Q: The target is a DUF6894 family protein from Mesorhizobium.

Target sequence: MAHGTTSSPPNLGLESLTDSRNNMPRYFLDLYNGDGLTVDREGQVFDTRERLRREAIRILPDIVRDEILEGDRTAITVKVRDENGRQVFEASLVVSSGWCD

Starting nanobody, numbered sequentially: QVQLQESGGGLVQPGGSLRLSCAASGDSSSVYRMGWYRQSPGKQRELVATIYWVGYTNHVYSVKGRFTISRENAKNAWYLQMNSLKPEDTGVYYCHARGSDDEESWGQGTQVTVSS

Structure prediction before any mutation:
């Protein structure tokens, strides 16, 4: 009888994160590398899952590029926390190298 | 778009210290990466240190332990504390910002000269 489904289109990377009052939740991006942990104390608000994913990932290549020319470990992980401290996303970028003699 | 202005350069003896400041004006809310670069005479511009909006910092090996990048969000400013300066640190220092949509901004540079 009621067809009032305004179904969302298939997810094209634009899945909304805002609540019913259009408030954008805050997320915190903690960075792990071989030398330690950097805790994100300020966080940032995001309105879509795709925007959150893109911003969390984009810093990884930059950090690796800055470090790979300086030598040692080149493995960086970002872990995203919500306001309740729950991890909601994770990504890693790893470069390994070695001579094959 | 953001505009960047460096300050704090100067002449200093080896072993001395300087603090560089980068003041941002315009819309800096999308800046996710700030860096300090330097260019010595006859050389290409090179990275010195970076800081990300999440607080992660990186320093190149030649300055690790001597230089510290930091930021002050309330003032839209970023800093490079340079301690134990050496003659090879001489050069023009540029602040750099990268924002969303690959927007990049550079300051005009501030001269740092380390000589006895």

A: Every structure and binding effect described here is computed, not measured.

Q: What does N58K do in the binder's CDR2?

A: N58 only grazes target D66 and E67. By the model, the mutation leaves binding about as likely. Lysine hydrogen-bonds to the backbone of target D66, but binder Y52 loses its bond to the backbone of target I63, perhaps cancelling the gain. The starting design remains the incumbent.

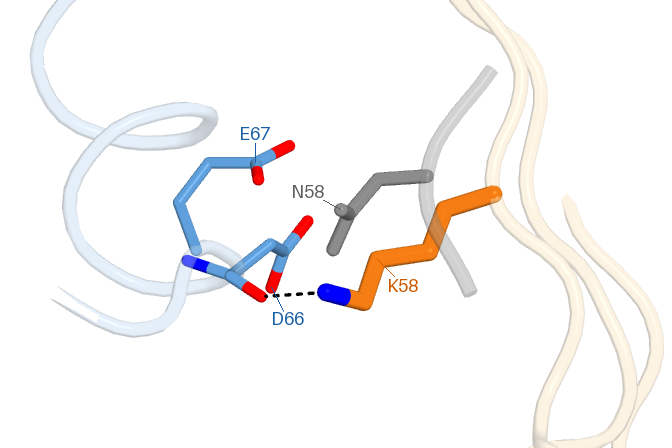
N58K near target D66 and E67, with the old side chain gray, the new one orange and target residues blue. Here and below, any dashes link polar atoms that lie close in one sampled model; a bond that most other predictions lack is treated as absent in the text.

Q: And Y56T+G99T?

A: Y56 in CDR2 rests on target L31, T38 and I63 and hydrogen-bonds to N33 and E67; G99 in CDR3 brushes target R58. This candidate is far less likely to bind, by the model, and has no reliable pose. Threonine may be too short to replace the ring, though either mutation could be responsible.

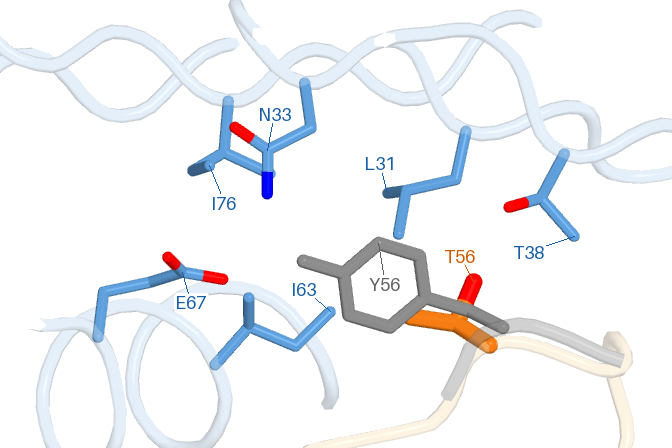
Y56T with target L31, N33, T38, I63 and E67.

Q: What about Y32E+W53T?

A: Y32 in CDR1 lies against target R58 and hydrogen-bonds to D62; W53 in CDR2 covers target L29, Q44 and F46. The model sees little difference, so the incumbent stays. Glutamate forms a salt bridge with target R58 but sits near the like-charged E55, and threonine makes only light contact. The bridge may offset the lost packing.

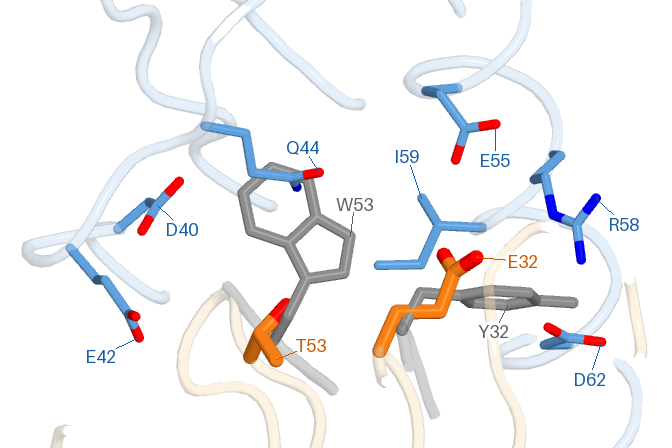
Y32E+W53T with target Q44, E55, R58 and D62.

Q: How does Y32L+R33Y+W53Q fare?

A: Besides those same rings, it replaces R33 in CDR1, which packs against target D62 and forms a salt bridge with D66. The model rates it less likely to bind and cannot place it confidently. Removing a positive charge beside these aspartates is a plausible cause, but no mutation is isolated.

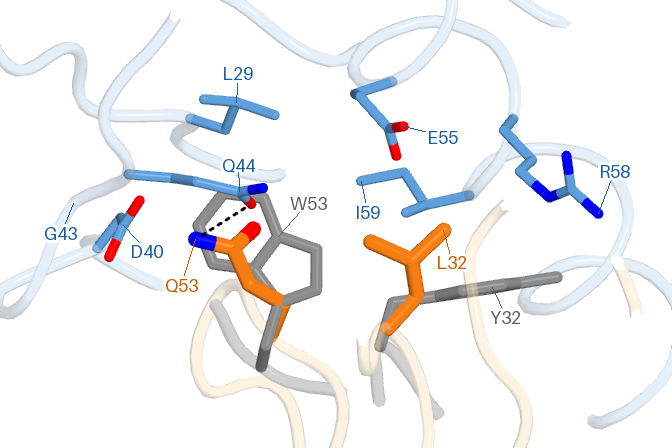
W53Q and Y32L with target L29, Q44, R58 and I59.

Q: What happens with Y32F+V54N+G99L?

A: Y32 meets target R58 and D62, V54 in CDR2 nestles among target L29, L31, D40 and I59, and G99 makes little contact. Predicted binding holds level, and the incumbent stands. In a shifted pose, phenylalanine lies on target Q44, F46 and E55, asparagine bonds to the backbone of L29, and leucine finds no steady partner. Binder R33 switches its bridge from target D66 to D62, suggesting either aspartate can serve.

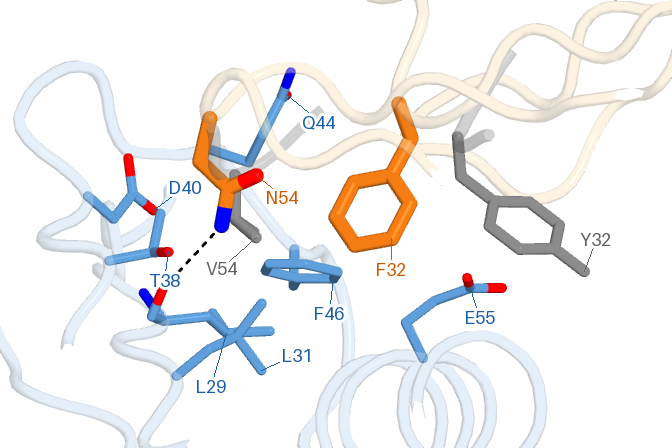
V54N and Y32F with target L29, D40, Q44, F46 and E55.

Q: And R33I alone?

A: R33 reaches target D62 and D66. Without it, binding is less likely by the model, and no dependable pose emerges. This isolates the position: the acidic helix face probably needs the long, positive side chain, and isoleucine cannot pair with a carboxylate.

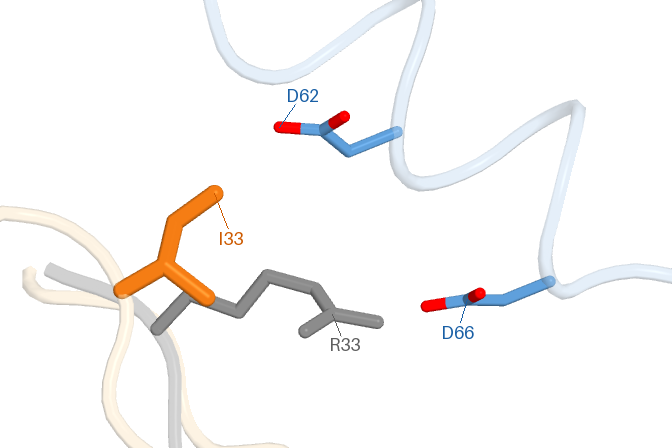
R33I with target D62 and D66.

Q: What of Y56N+N58I+S100A?

A: Y56 fills the patch around target L31, T38 and I63, N58 skims target D66 and E67, and S100 in CDR3 skims target E55 and R58. The candidate comes out less likely to bind, with its placement uncertain. Another short replacement for Y56 points toward lost packing, without proving it.

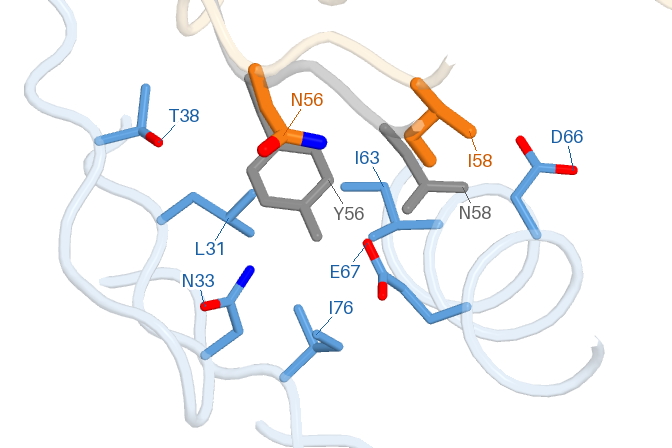
Y56N and N58I with target L31, T38, I63, D66 and E67.

Q: How about R33Y+N58D?

A: R33 bridges to target D66, and N58 sits lightly beside D66 and E67. The model makes binding far less likely and settles on no trustworthy pose. Removing a positive charge and adding a negative one probably both sit badly with this acidic surface.

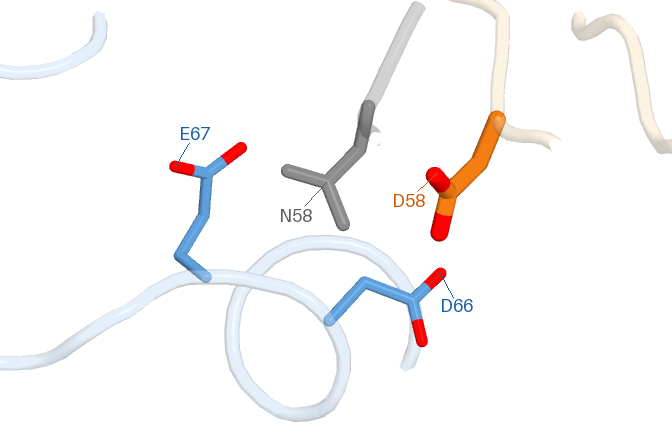
N58D with target D66 and E67.

Q: What does Y56F+N58H change?

A: Y56 supplies both packing and hydrogen bonds to target N33 and E67, while N58 hardly engages. The predicted chance of binding is much the same, so neither mutation is kept. Phenylalanine retains the packing on target L31, T38 and I63, and histidine rests on D66, bonding to its backbone. The tyrosine hydroxyl looks dispensable, unless histidine is compensating.

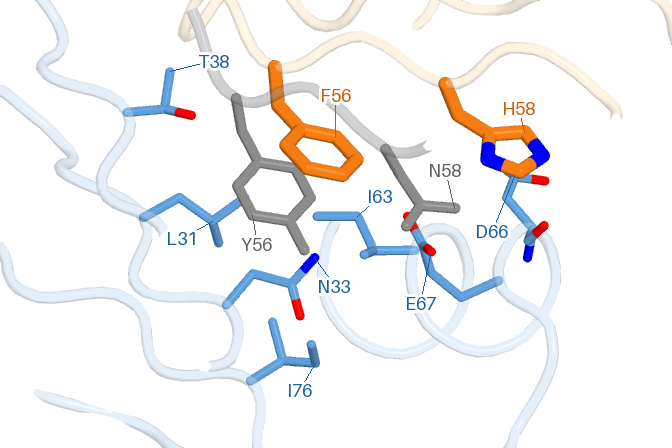
Y56F+N58H with target L31, T38, I63 and D66.

Q: And T50K+Y52R+G99W?

A: In CDR2, T50 hydrogen-bonds to target D66, and Y52 lies along target I59, D62 and I63; G99 is marginal. The candidate is neither more nor less likely to bind, by the model, and is set aside. Lysine bridges to target D66 and arginine to D62 and D66, while tryptophan hardly touches. Binder R33 loses its bridge to D66, gaining one to D62, and R98 loses its own, so the added charges may merely compete for partners.

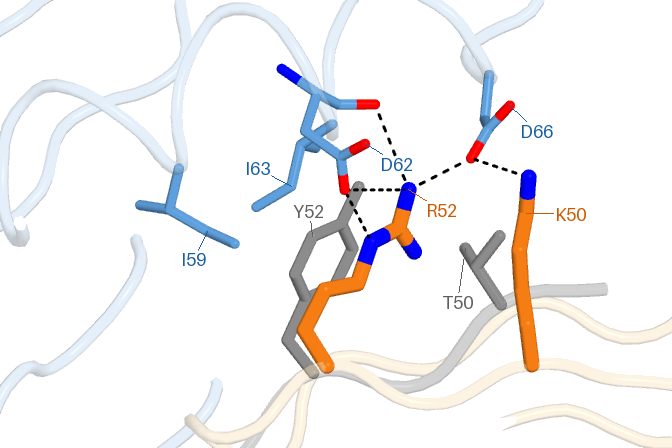
Y52R and T50K with target I59, D62, I63 and D66.

Q: What does S100F do?

A: S100 has only glancing contact with target E55 and R58. The model finds this candidate more likely to bind, and it becomes the incumbent. Phenylalanine packs against target Q44 and E55, apparently covering surface that serine cannot reach.

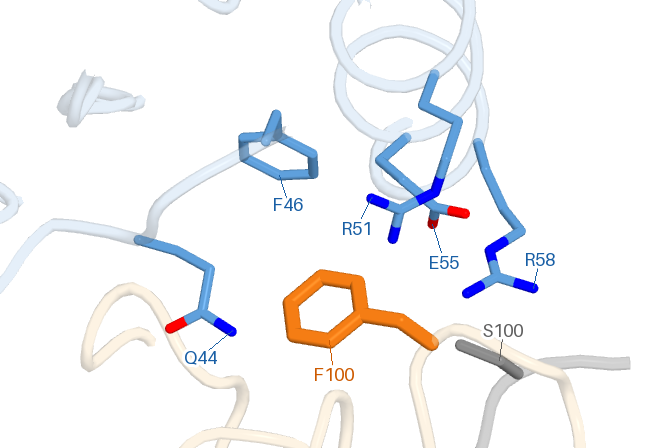
S100F with target Q44, F46, E55 and R58.

Q: With F100 in place, what about S29T+V54D+Y56R?

A: The backbone of S29 in CDR1 bonds to target Q44, V54 touches target L29 and D40, and Y56 holds its usual patch. The prediction scarcely moves, leaving the incumbent in place. Threonine has no lasting contact, aspartate lies against target L31 and T38, and arginine packs on L31 and bridges to E67. A long side chain can seemingly stand in for the ring at 56.

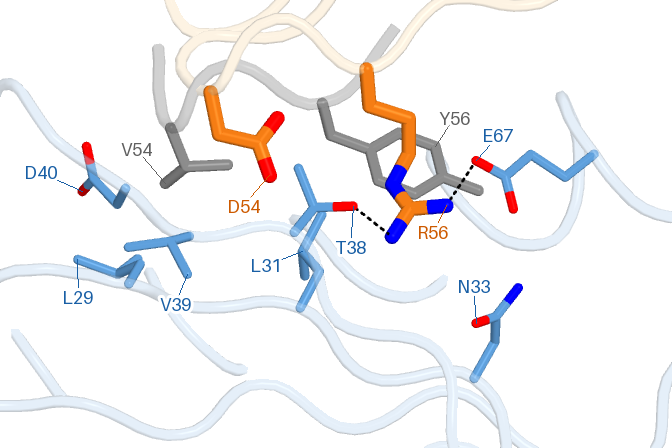
Y56R and V54D with target L31, T38, D40 and E67.

Q: And Y32A+Y52W+V54L?

A: Y32 contacts target R58 and D62, Y52 spans target I59, D62, I63 and D66, and V54 meets target L29 and D40. Binding is about as likely by the model, so nothing carries forward. The pose shifts: alanine nearly loses contact, tryptophan covers target R58, I59 and D62, and leucine adds I59. The larger residues may make up for the missing ring.

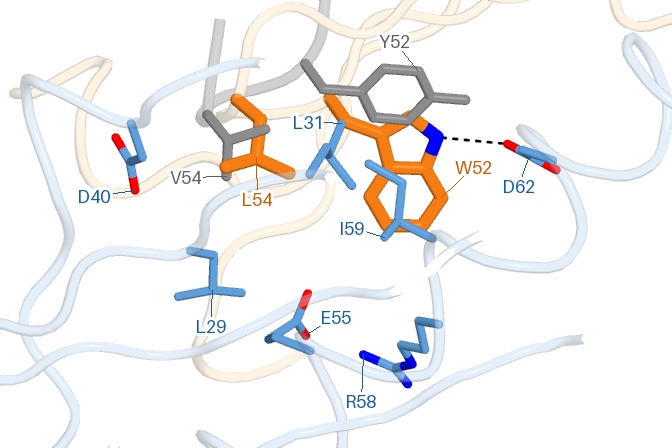
Y52W and V54L with target L29, D40, R58, I59 and D62.

Q: How does Y32W+W53F do?

A: Y32 sits on the target's helix at R58 and D62, and W53 on target L29, G43, Q44 and F46. By the model, the pair is far more likely to bind, making a new incumbent. Tryptophan spreads over target R58, I59 and D62 and hydrogen-bonds to E55. Phenylalanine keeps L29, Q44 and F46 and gains I59, while binder R33 adds a bridge to D62. The rings probably fit better this way, though their shares cannot be separated.

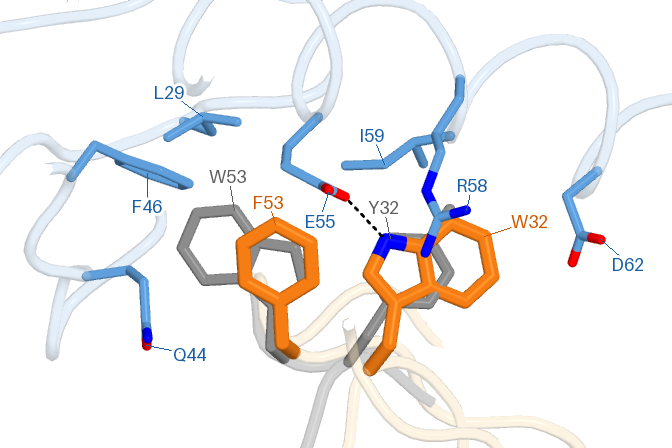
W53F+Y32W with target L29, F46, E55, R58, I59 and D62.

Q: What comes of R98L+G99E+D102Y in CDR3?

A: R98 bridges to target D62 but lies near the positive R65, G99 grazes target R58, and D102 bridges to R58. Binding becomes more likely in the model, and this candidate takes over as incumbent. Tyrosine packs against target R58, which leucine and glutamate only brush, and binder R33 gives up D66 while packing on D62. Ring packing and reduced repulsion may outweigh the lost bridges.

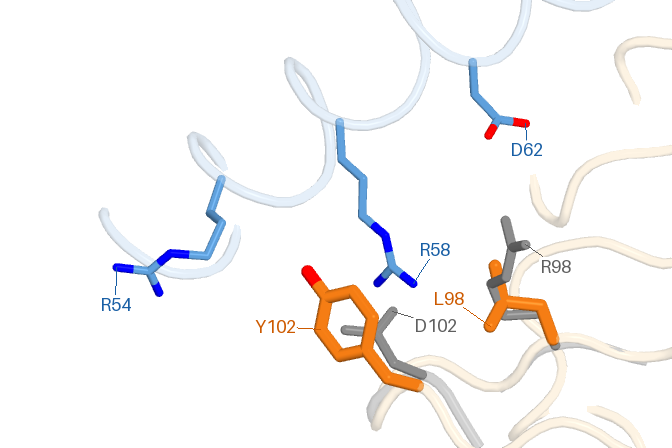
D102Y and R98L with target R54, R58 and D62.

Q: And S30G+E99K?

A: S30 in CDR1 has no steady partner, and E99 just reaches target R58. The model judges this far less likely to bind, so the incumbent stays. Both new residues make only faint contact, yet binder W32 loses its bond to target E55, and R33 its packing on D62. Lysine might be repelled by target R58, or glycine might loosen CDR1; the contacts do not explain so large a drop.

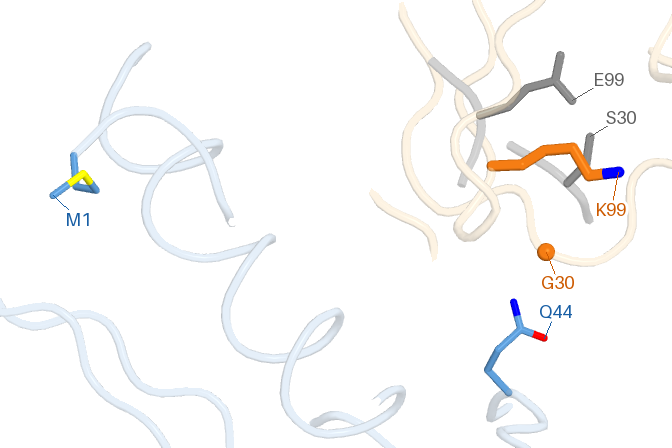
E99K+S30G with target M1 and Q44.

Q: Which design is best overall?

A: The one carrying Y32W+W53F+R98L+G99E+S100F+D102Y. It has a confidently modelled interface and is predicted to be far more likely to bind than the start.

Final sequence: QVQLQESGGGLVQPGGSLRLSCAASGDSSSVWRMGWYRQSPGKQRELVATIYFVGYTNHVYSVKGRFTISRENAKNAWYLQMNSLKPEDTGVYYCHALEFDYEESWGQGTQVTVSS

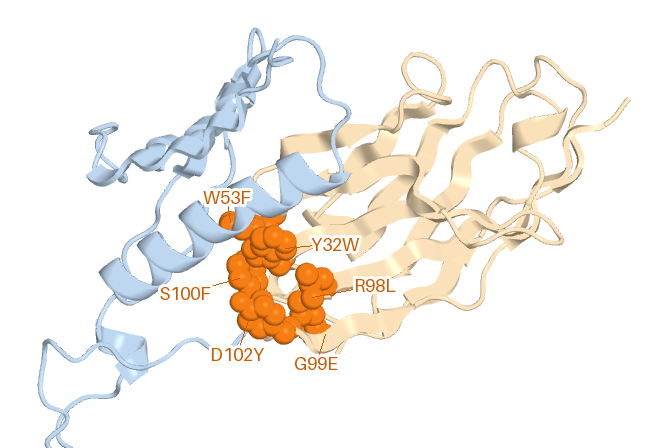
The final complex, with the target pale blue, the binder pale orange and side chains that differ from the start as orange spheres.

Q: What does this target want from a binder?

A: The predictions favor aromatic coverage with a well-placed positive charge. Binder W32 and Y52 cover the helix from target E55 to I63, F53 and V54 fill the neighboring surface around target L29, F46 and I59, and F100 and Y102 add rings against target Q44, E55 and R58. Binder R33 supplies the charge beside target D62 and D66. Position 56 seems to need a ring or a long side chain over target L31.

The predictions argue against replacing R33 with an uncharged residue, and extra salt bridges to the aspartates bring no evident gain. On the weaker evidence of combined mutations, they also disfavor short side chains at binder position 56, an acid at 58, and glycine at 30 together with lysine at 99.